Mutating a minibinder against a uracil-DNA glycosylase family protein

The target is a uracil-DNA glycosylase family protein from Bacteroidales.

Target sequence: MSTEKHPFEPFLPKNARILFLGSFPPQEKRWCMPFYYPNWINDFWRIMGLIHFGEKDHFCLAGEKRFDERAIREFCSREGLAFYDTACEVRRLRDNASDAFLEVVTPTDIPALLDRIPECKYLVTTGQKATEVIAQTFGCAIPPIGSSTDLTIAGHPIRFWRMPSTSRAYPLHLDQKSDYYRRLF

Starting binder sequence: NLQKQREQVLQEVHDISDEVEAAIYDAATDDEEFDEYFEIVFGPNSPFDRYVFALRDRKMAELDAAVAAAQ

All structures and all changes in binding described here are computational predictions, and none has been checked by experiment.

Candidate 1. Against the starting design, D31→K likely wins on binding, by a wide margin. In helix 2 of the binder, D31 only grazes target K29 and R30, whereas the lysine lies against target R30, W31 and C32. Charge alone would favor aspartate beside these basic residues, so the gain plausibly comes from the long hydrocarbon stem of lysine reaching more surface. Binder Y25 loses contact with target N96. This candidate becomes the running best.

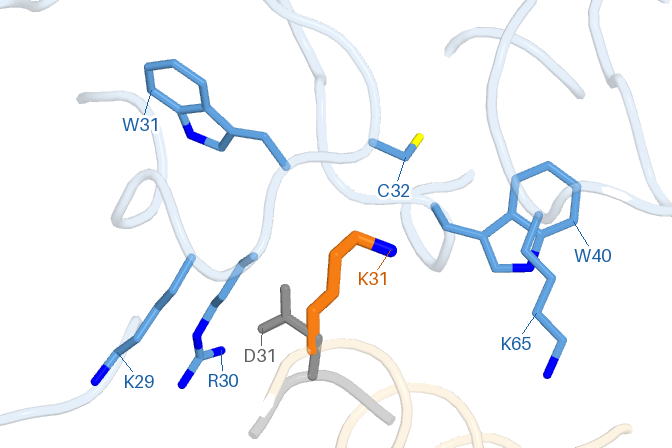
D31→K near target K29, R30, W31 and C32, with the old side chain in gray, the new one in orange and target residues in blue. Dashes in these pictures mark polar contacts in a single prediction; the text goes by what most predictions agree on, which may be fewer bonds.

Candidate 2. When A22→S is introduced into the running best, predicted binding holds steady. Alanine and serine at this helix 1 position both rest against target N96. The added hydroxyl finds no hydrogen-bond partner on the target, perhaps because the side chain is too short. A22 stays.

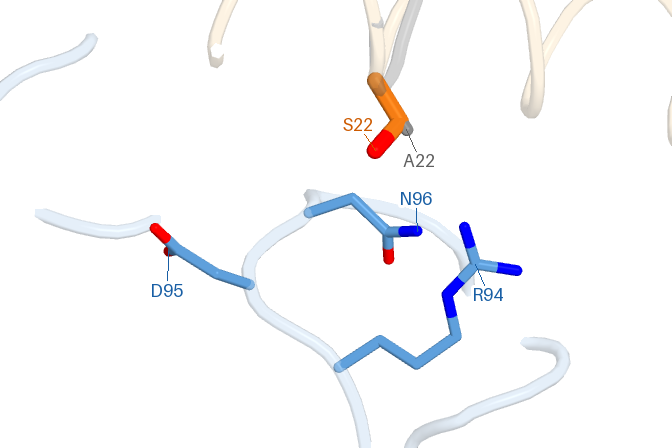
A22→S beside target R94, D95 and N96.

Candidate 3. Y25→I — predicted call: worse. Binder Y25, in helix 1, hydrogen-bonds to target K29 and lies against K29, R30 and D95. Isoleucine has a backbone hydrogen bond to K29 and touches target D95 and N96, but leaves R30. Binder H14, K31 and F34 also lose their contacts with target P171, R30 and I41, respectively. A flat ring probably covers the long stems of lysine and arginine better than a short, branched side chain can. Y25 stays.

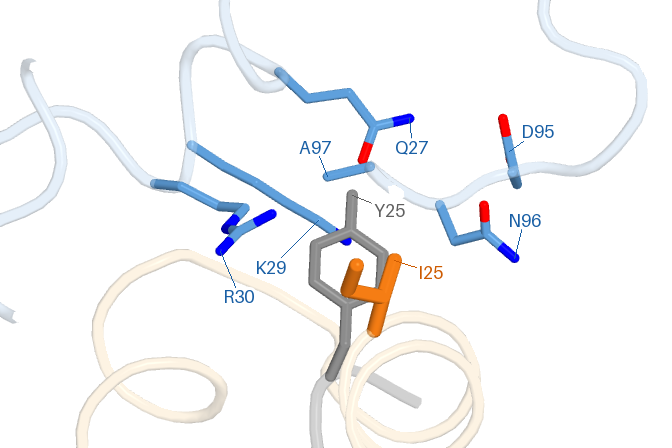
Y25→I among target K29, R30, D95 and N96.

Candidate 4. Against the target, H14→F is predicted to make for a better binder. The histidine in helix 1 touches target loop residues A169, Y170 and P171. Phenylalanine keeps these and extends to target S165 and S167, suggesting that a larger, less polar ring fits this loop more fully. Elsewhere, binder Y25 gains a backbone hydrogen bond with target R30 and contact with A97, and binder K31 bonds to the backbone of target K65. Target R30 loses its salt bridge to binder E21 and its contact with K31. F14 is carried forward.

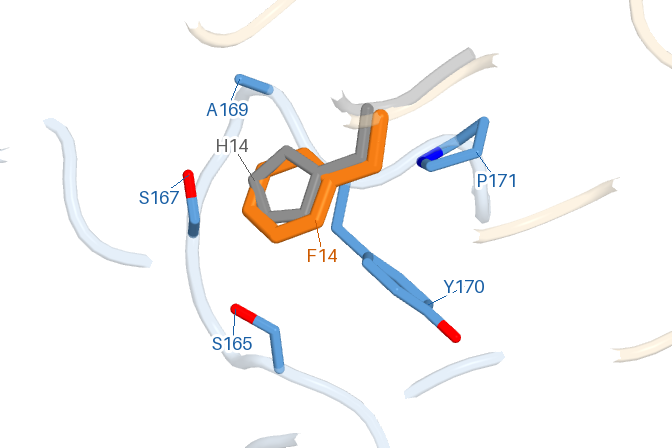
H14→F against target S165, S167, A169, Y170 and P171.

Candidate 5. Against the running best, D18→S + R56→W likely loses on binding, and heavily. Binder D18 in helix 1 hydrogen-bonds to target S98, and binder R56 in helix 3 to the backbone of target P171. Neither replacement stays in touch with the target. Serine may be too short, and rigid tryptophan may be unable to place a donor where arginine does. Binder F14 also slips off target S167. The loss cannot be divided between the two mutations, and both are dropped.

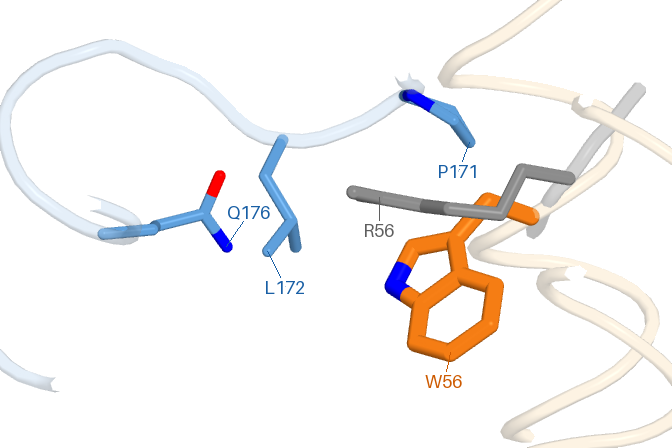
R56→W near target P171, L172 and Q176.

Candidate 6. When Y25→F is introduced into the running best, modelled binding is about the same. Removing the hydroxyl removes a hydrogen bond to target N39. The ring still covers target R30, trades A97 for Q27, K29 and D95, and its backbone hydrogen bond moves from R30 to K29. Binder E21 regains its salt bridge with target R30, and binder L10 meets target Y170. These exchanges appear to cancel, which suggests that the ring matters more than its hydroxyl. Y25 stays.

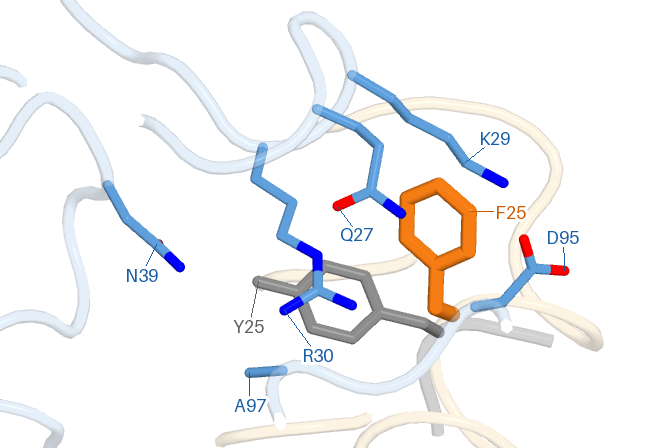
Y25→F among target Q27, K29, R30, N39, D95 and A97.

Candidate 7. F14→Q — predicted call: far worse. Glutamine keeps target A169 and Y170 but gives up S165, S167 and P171. Binder L10 picks up target Y170 and P171, while binder E39 loses a salt bridge with target R168, binder F42 leaves target A169, and binder K31 loses its bond to target K65. A flexible polar side chain seems a poor substitute for a ring on this loop. F14 stays.

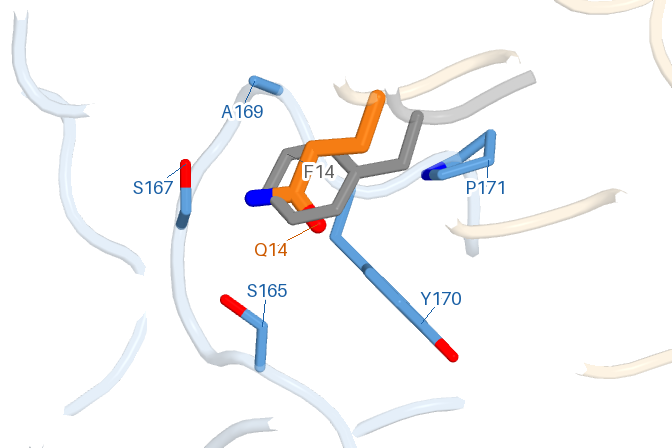
F14→Q against target S165, S167, A169, Y170 and P171.

Candidate 8. Against the target, Q11→N + D30→E is expected to make for a worse binder. In helix 1, binder Q11 only brushes target Q128, as does the shorter asparagine. Binder D30, in a loop, has a marginal contact with target R30 that glutamate does not maintain. These small local changes explain little. The cost may lie elsewhere, since the bonds from binder K31 to target K65 and from binder E39 to target R168 disappear. Neither mutation is kept.

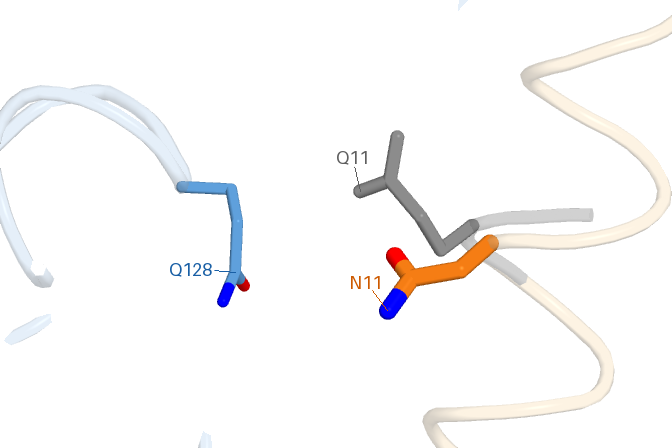
Q11→N beside target Q128.

Candidate 9. Against the running best, E7→M + R56→V likely loses on binding by a large margin. Binder E7, in helix 1, forms a salt bridge with target R162, touches target I145 and hydrogen-bonds to its backbone. Binder R56 bonds to the backbone of target P171. Methionine and valine are ill equipped for these polar interactions, but the mutant cannot be placed reliably on the target, so its contacts are unknown. R56 again changes alongside another residue, leaving its own share unresolved. Both mutations are dropped.

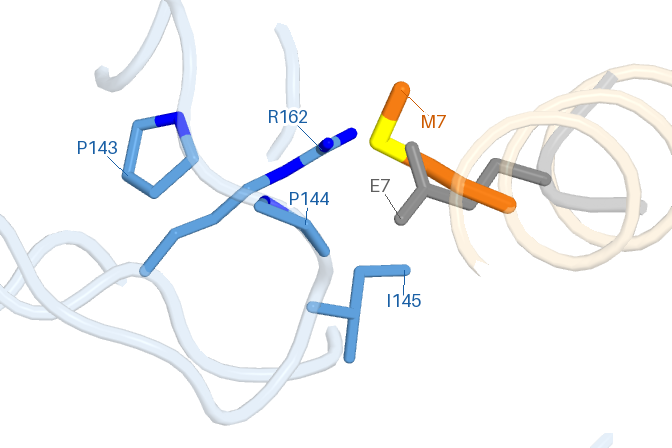
E7→M near target P144, I145 and R162.

Candidate 10. When A22→Q + F53→Y is introduced into the running best, predicted binding improves. Where alanine touches only target N96, glutamine also reaches S98 and hydrogen-bonds to target R30 and the backbone of A97. In helix 3, tyrosine preserves the ring contacts of F53 with target P171, L172 and H173 and adds a hydrogen bond to the L172 backbone. Each mutation adds polar bonding while keeping the existing contact, so either or both could account for the gain. Both are carried forward.

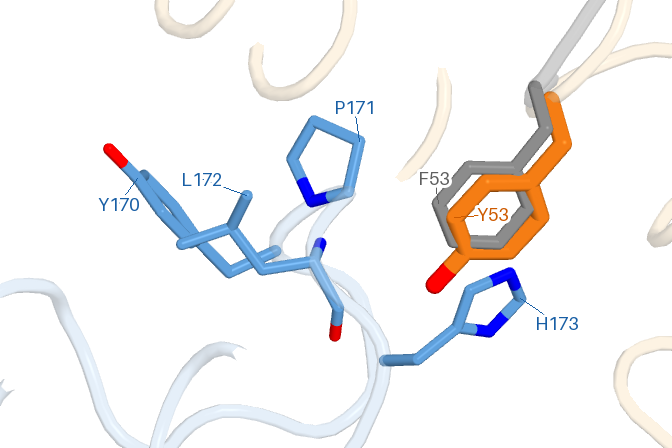
F53→Y against target P171, L172 and H173.

Candidate 11. K4→L + Y25→F — predicted call: worse. Binder position 4, in helix 1, has no lasting contact with the target as either lysine or leucine. Both rings at position 25 lie against target Q27, K29, R30 and N96. The contacts therefore do not explain the decline. The tie in candidate 6 casts some suspicion on K4→L, but the running best has changed since then and that mutation is not tested alone. Neither is kept.

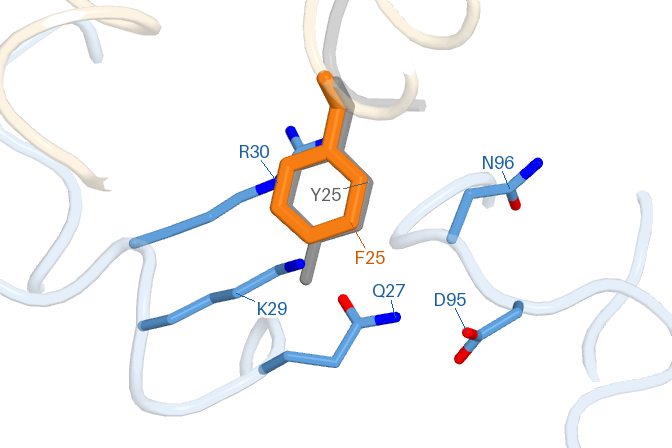
Y25→F beside target Q27, K29, R30 and N96.

Candidate 12. Against the target, E7→D + Y37→Q is computed to make for a better binder. The shorter aspartate retains the salt bridge with target R162, the contact with target I145 and the bond to its backbone, while letting go of P144. Binder position 37, in helix 2, has no persistent target contact before or after, and binder F14 loses target P171. With no new contacts, the cause of the gain is unclear. A less flexible acid or a change within the binder could contribute. The pair is carried forward.

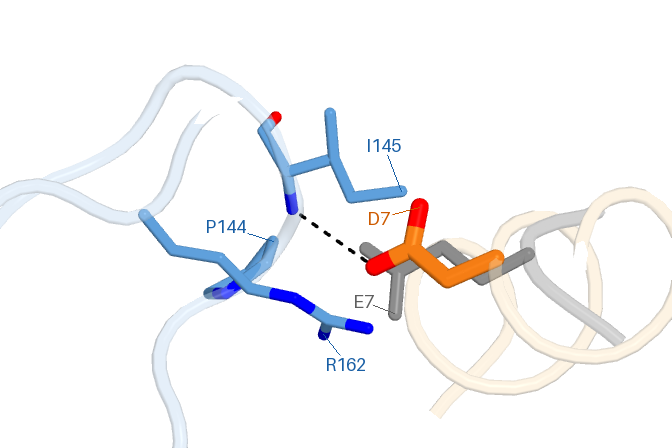
E7→D near target P144, I145 and R162.

Candidate 13. Against the running best, Q3→M likely ties on binding. Near the start of helix 1, either side chain leans on target P144, and binder F14 regains target P171 in the mutant. The two residues are of similar length, and P144 seems indifferent to whether its neighbor has a polar tip. Q3 stays.

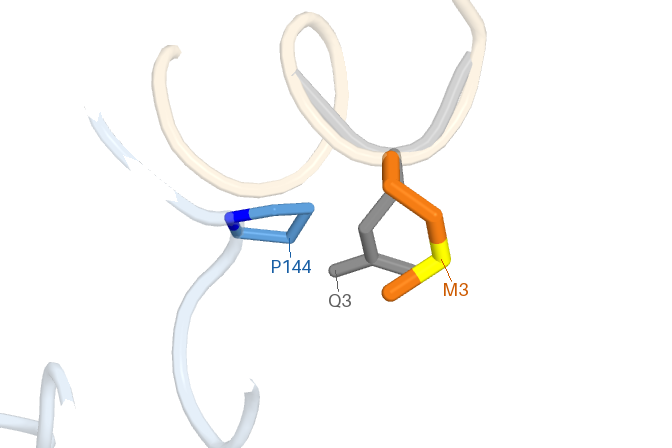
Q3→M beside target P144.

Candidate 14. When S17→T is introduced into the running best, binding is expected to hold steady. Both residues at this helix 1 position touch target A169 and hydrogen-bond to its backbone. Threonine preserves the hydroxyl, and neither its extra methyl nor a new contact between binder L10 and target P171 brings an evident advantage. S17 stays.

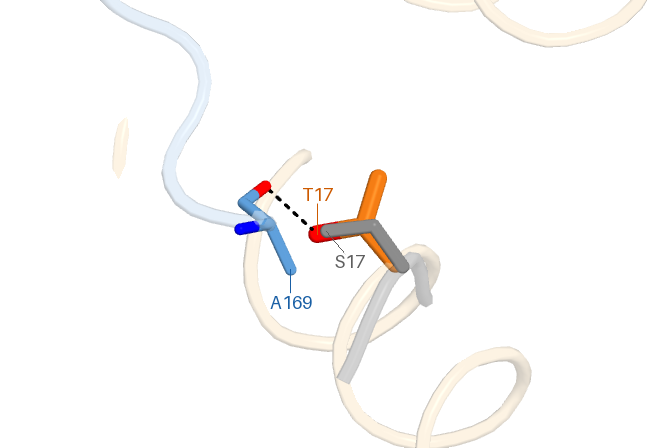
S17→T beside target A169.

Candidate 15. Q22→L + F38→L — predicted call: worse. Leucine at position 22 still touches target N96 and S98 but cannot form glutamine's hydrogen bonds to target R30 and A97. In helix 2, F38 spans target I41 and R168, whereas leucine reaches only I41. Binder Y25 and F34 also lose target K29 and I41, respectively. New bonds from binder E39 to target W40 and K65 apparently fail to compensate. Losing the amide, the ring or both may be responsible, and neither mutation is kept.

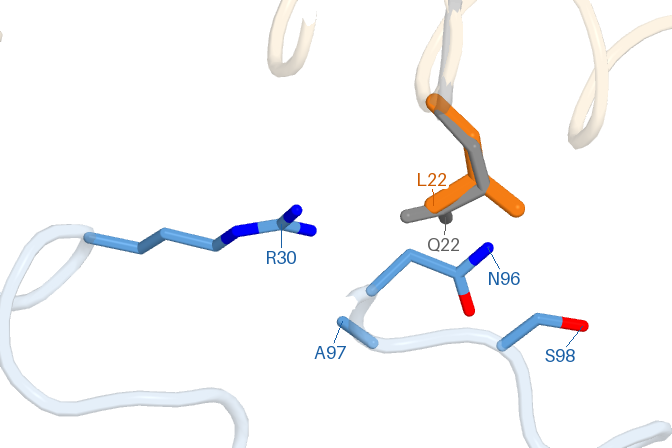
Q22→L among target R30, N96, A97 and S98.

Candidate 16. Against the target, E21→S makes for an essentially unchanged binder in the prediction. The glutamate in helix 1 forms a salt bridge with target R30, while serine merely skims target A169. This bridge comes and goes in earlier candidates and appears to contribute little, possibly because water competes for both charges. E21 stays.

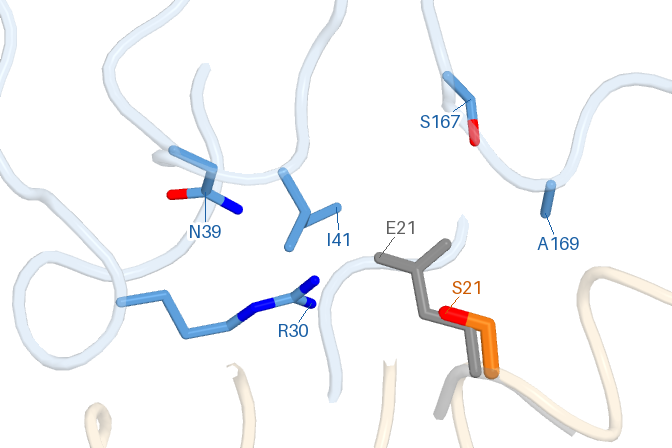
E21→S near target R30 and A169.

Candidate 17. Against the running best, Y25→F likely ties on binding. Tyrosine and phenylalanine both lie along target K29 and R30. As in candidate 6, the hydroxyl seems dispensable so long as the ring remains. Y25 stays.

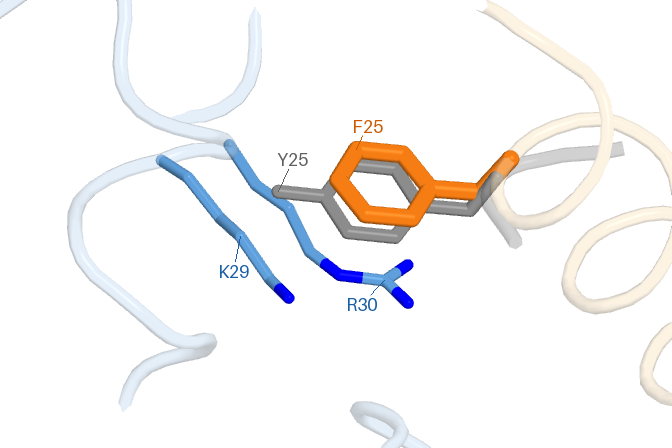
Y25→F against target K29 and R30.

The best design overall is candidate 12, which carries E7→D + H14→F + A22→Q + D31→K + Y37→Q + F53→Y. It is predicted to bind far better than the starting design, and its interface is modelled with confidence.

Final binder sequence: NLQKQRDQVLQEVFDISDEVEQAIYDAATDKEEFDEQFEIVFGPNSPFDRYVYALRDRKMAELDAAVAAAQ

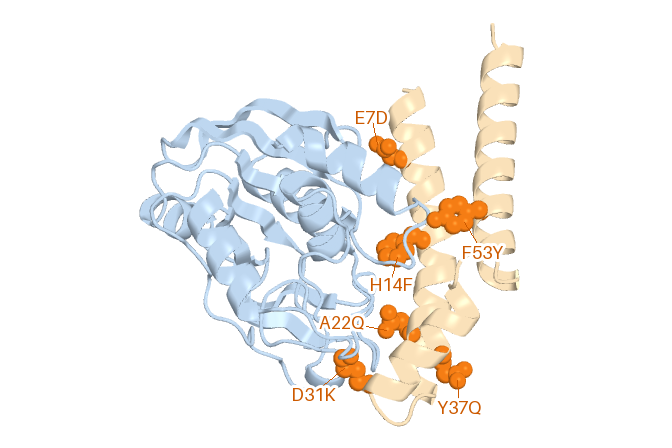
The whole final complex, with the target in pale blue, the binder in pale orange and the side chains that differ from the start as orange spheres.

The predictions favor aromatic rings along the target loop from S165 to H173. The clearest case is binder position 14, where phenylalanine does better than histidine and far better than glutamine. Binder F38 and Y53 also meet this loop, though their support comes from paired mutations. Hydrogen bonds to the loop's backbone accompany the rings, coming from Y53, R56 and a small hydroxyl residue, serine or threonine, at position 17.

Around target K29 to C32, the predictions favor side chains that cover surface, and opposite charge is a poor guide. Lysine at binder position 31 far outperforms aspartate, position 25 takes either tyrosine or phenylalanine, and the acid at 21 is dispensable. Glutamine at 22, adopted together with Y53, links target R30 to the loop at N96 to S98. Near the start of helix 1, an acid at binder position 7 engages target R162 and the I145 backbone, with aspartate favored in combination with Q37.

The predictions argue against replacing the ring at binder position 14 with a flexible polar side chain, or the ring at 25 with a branched aliphatic one. They also disfavor removing the hydrogen-bonding groups at 7, 18, 22 and 56 or the ring at 38, although each of those losses is seen only alongside a second mutation.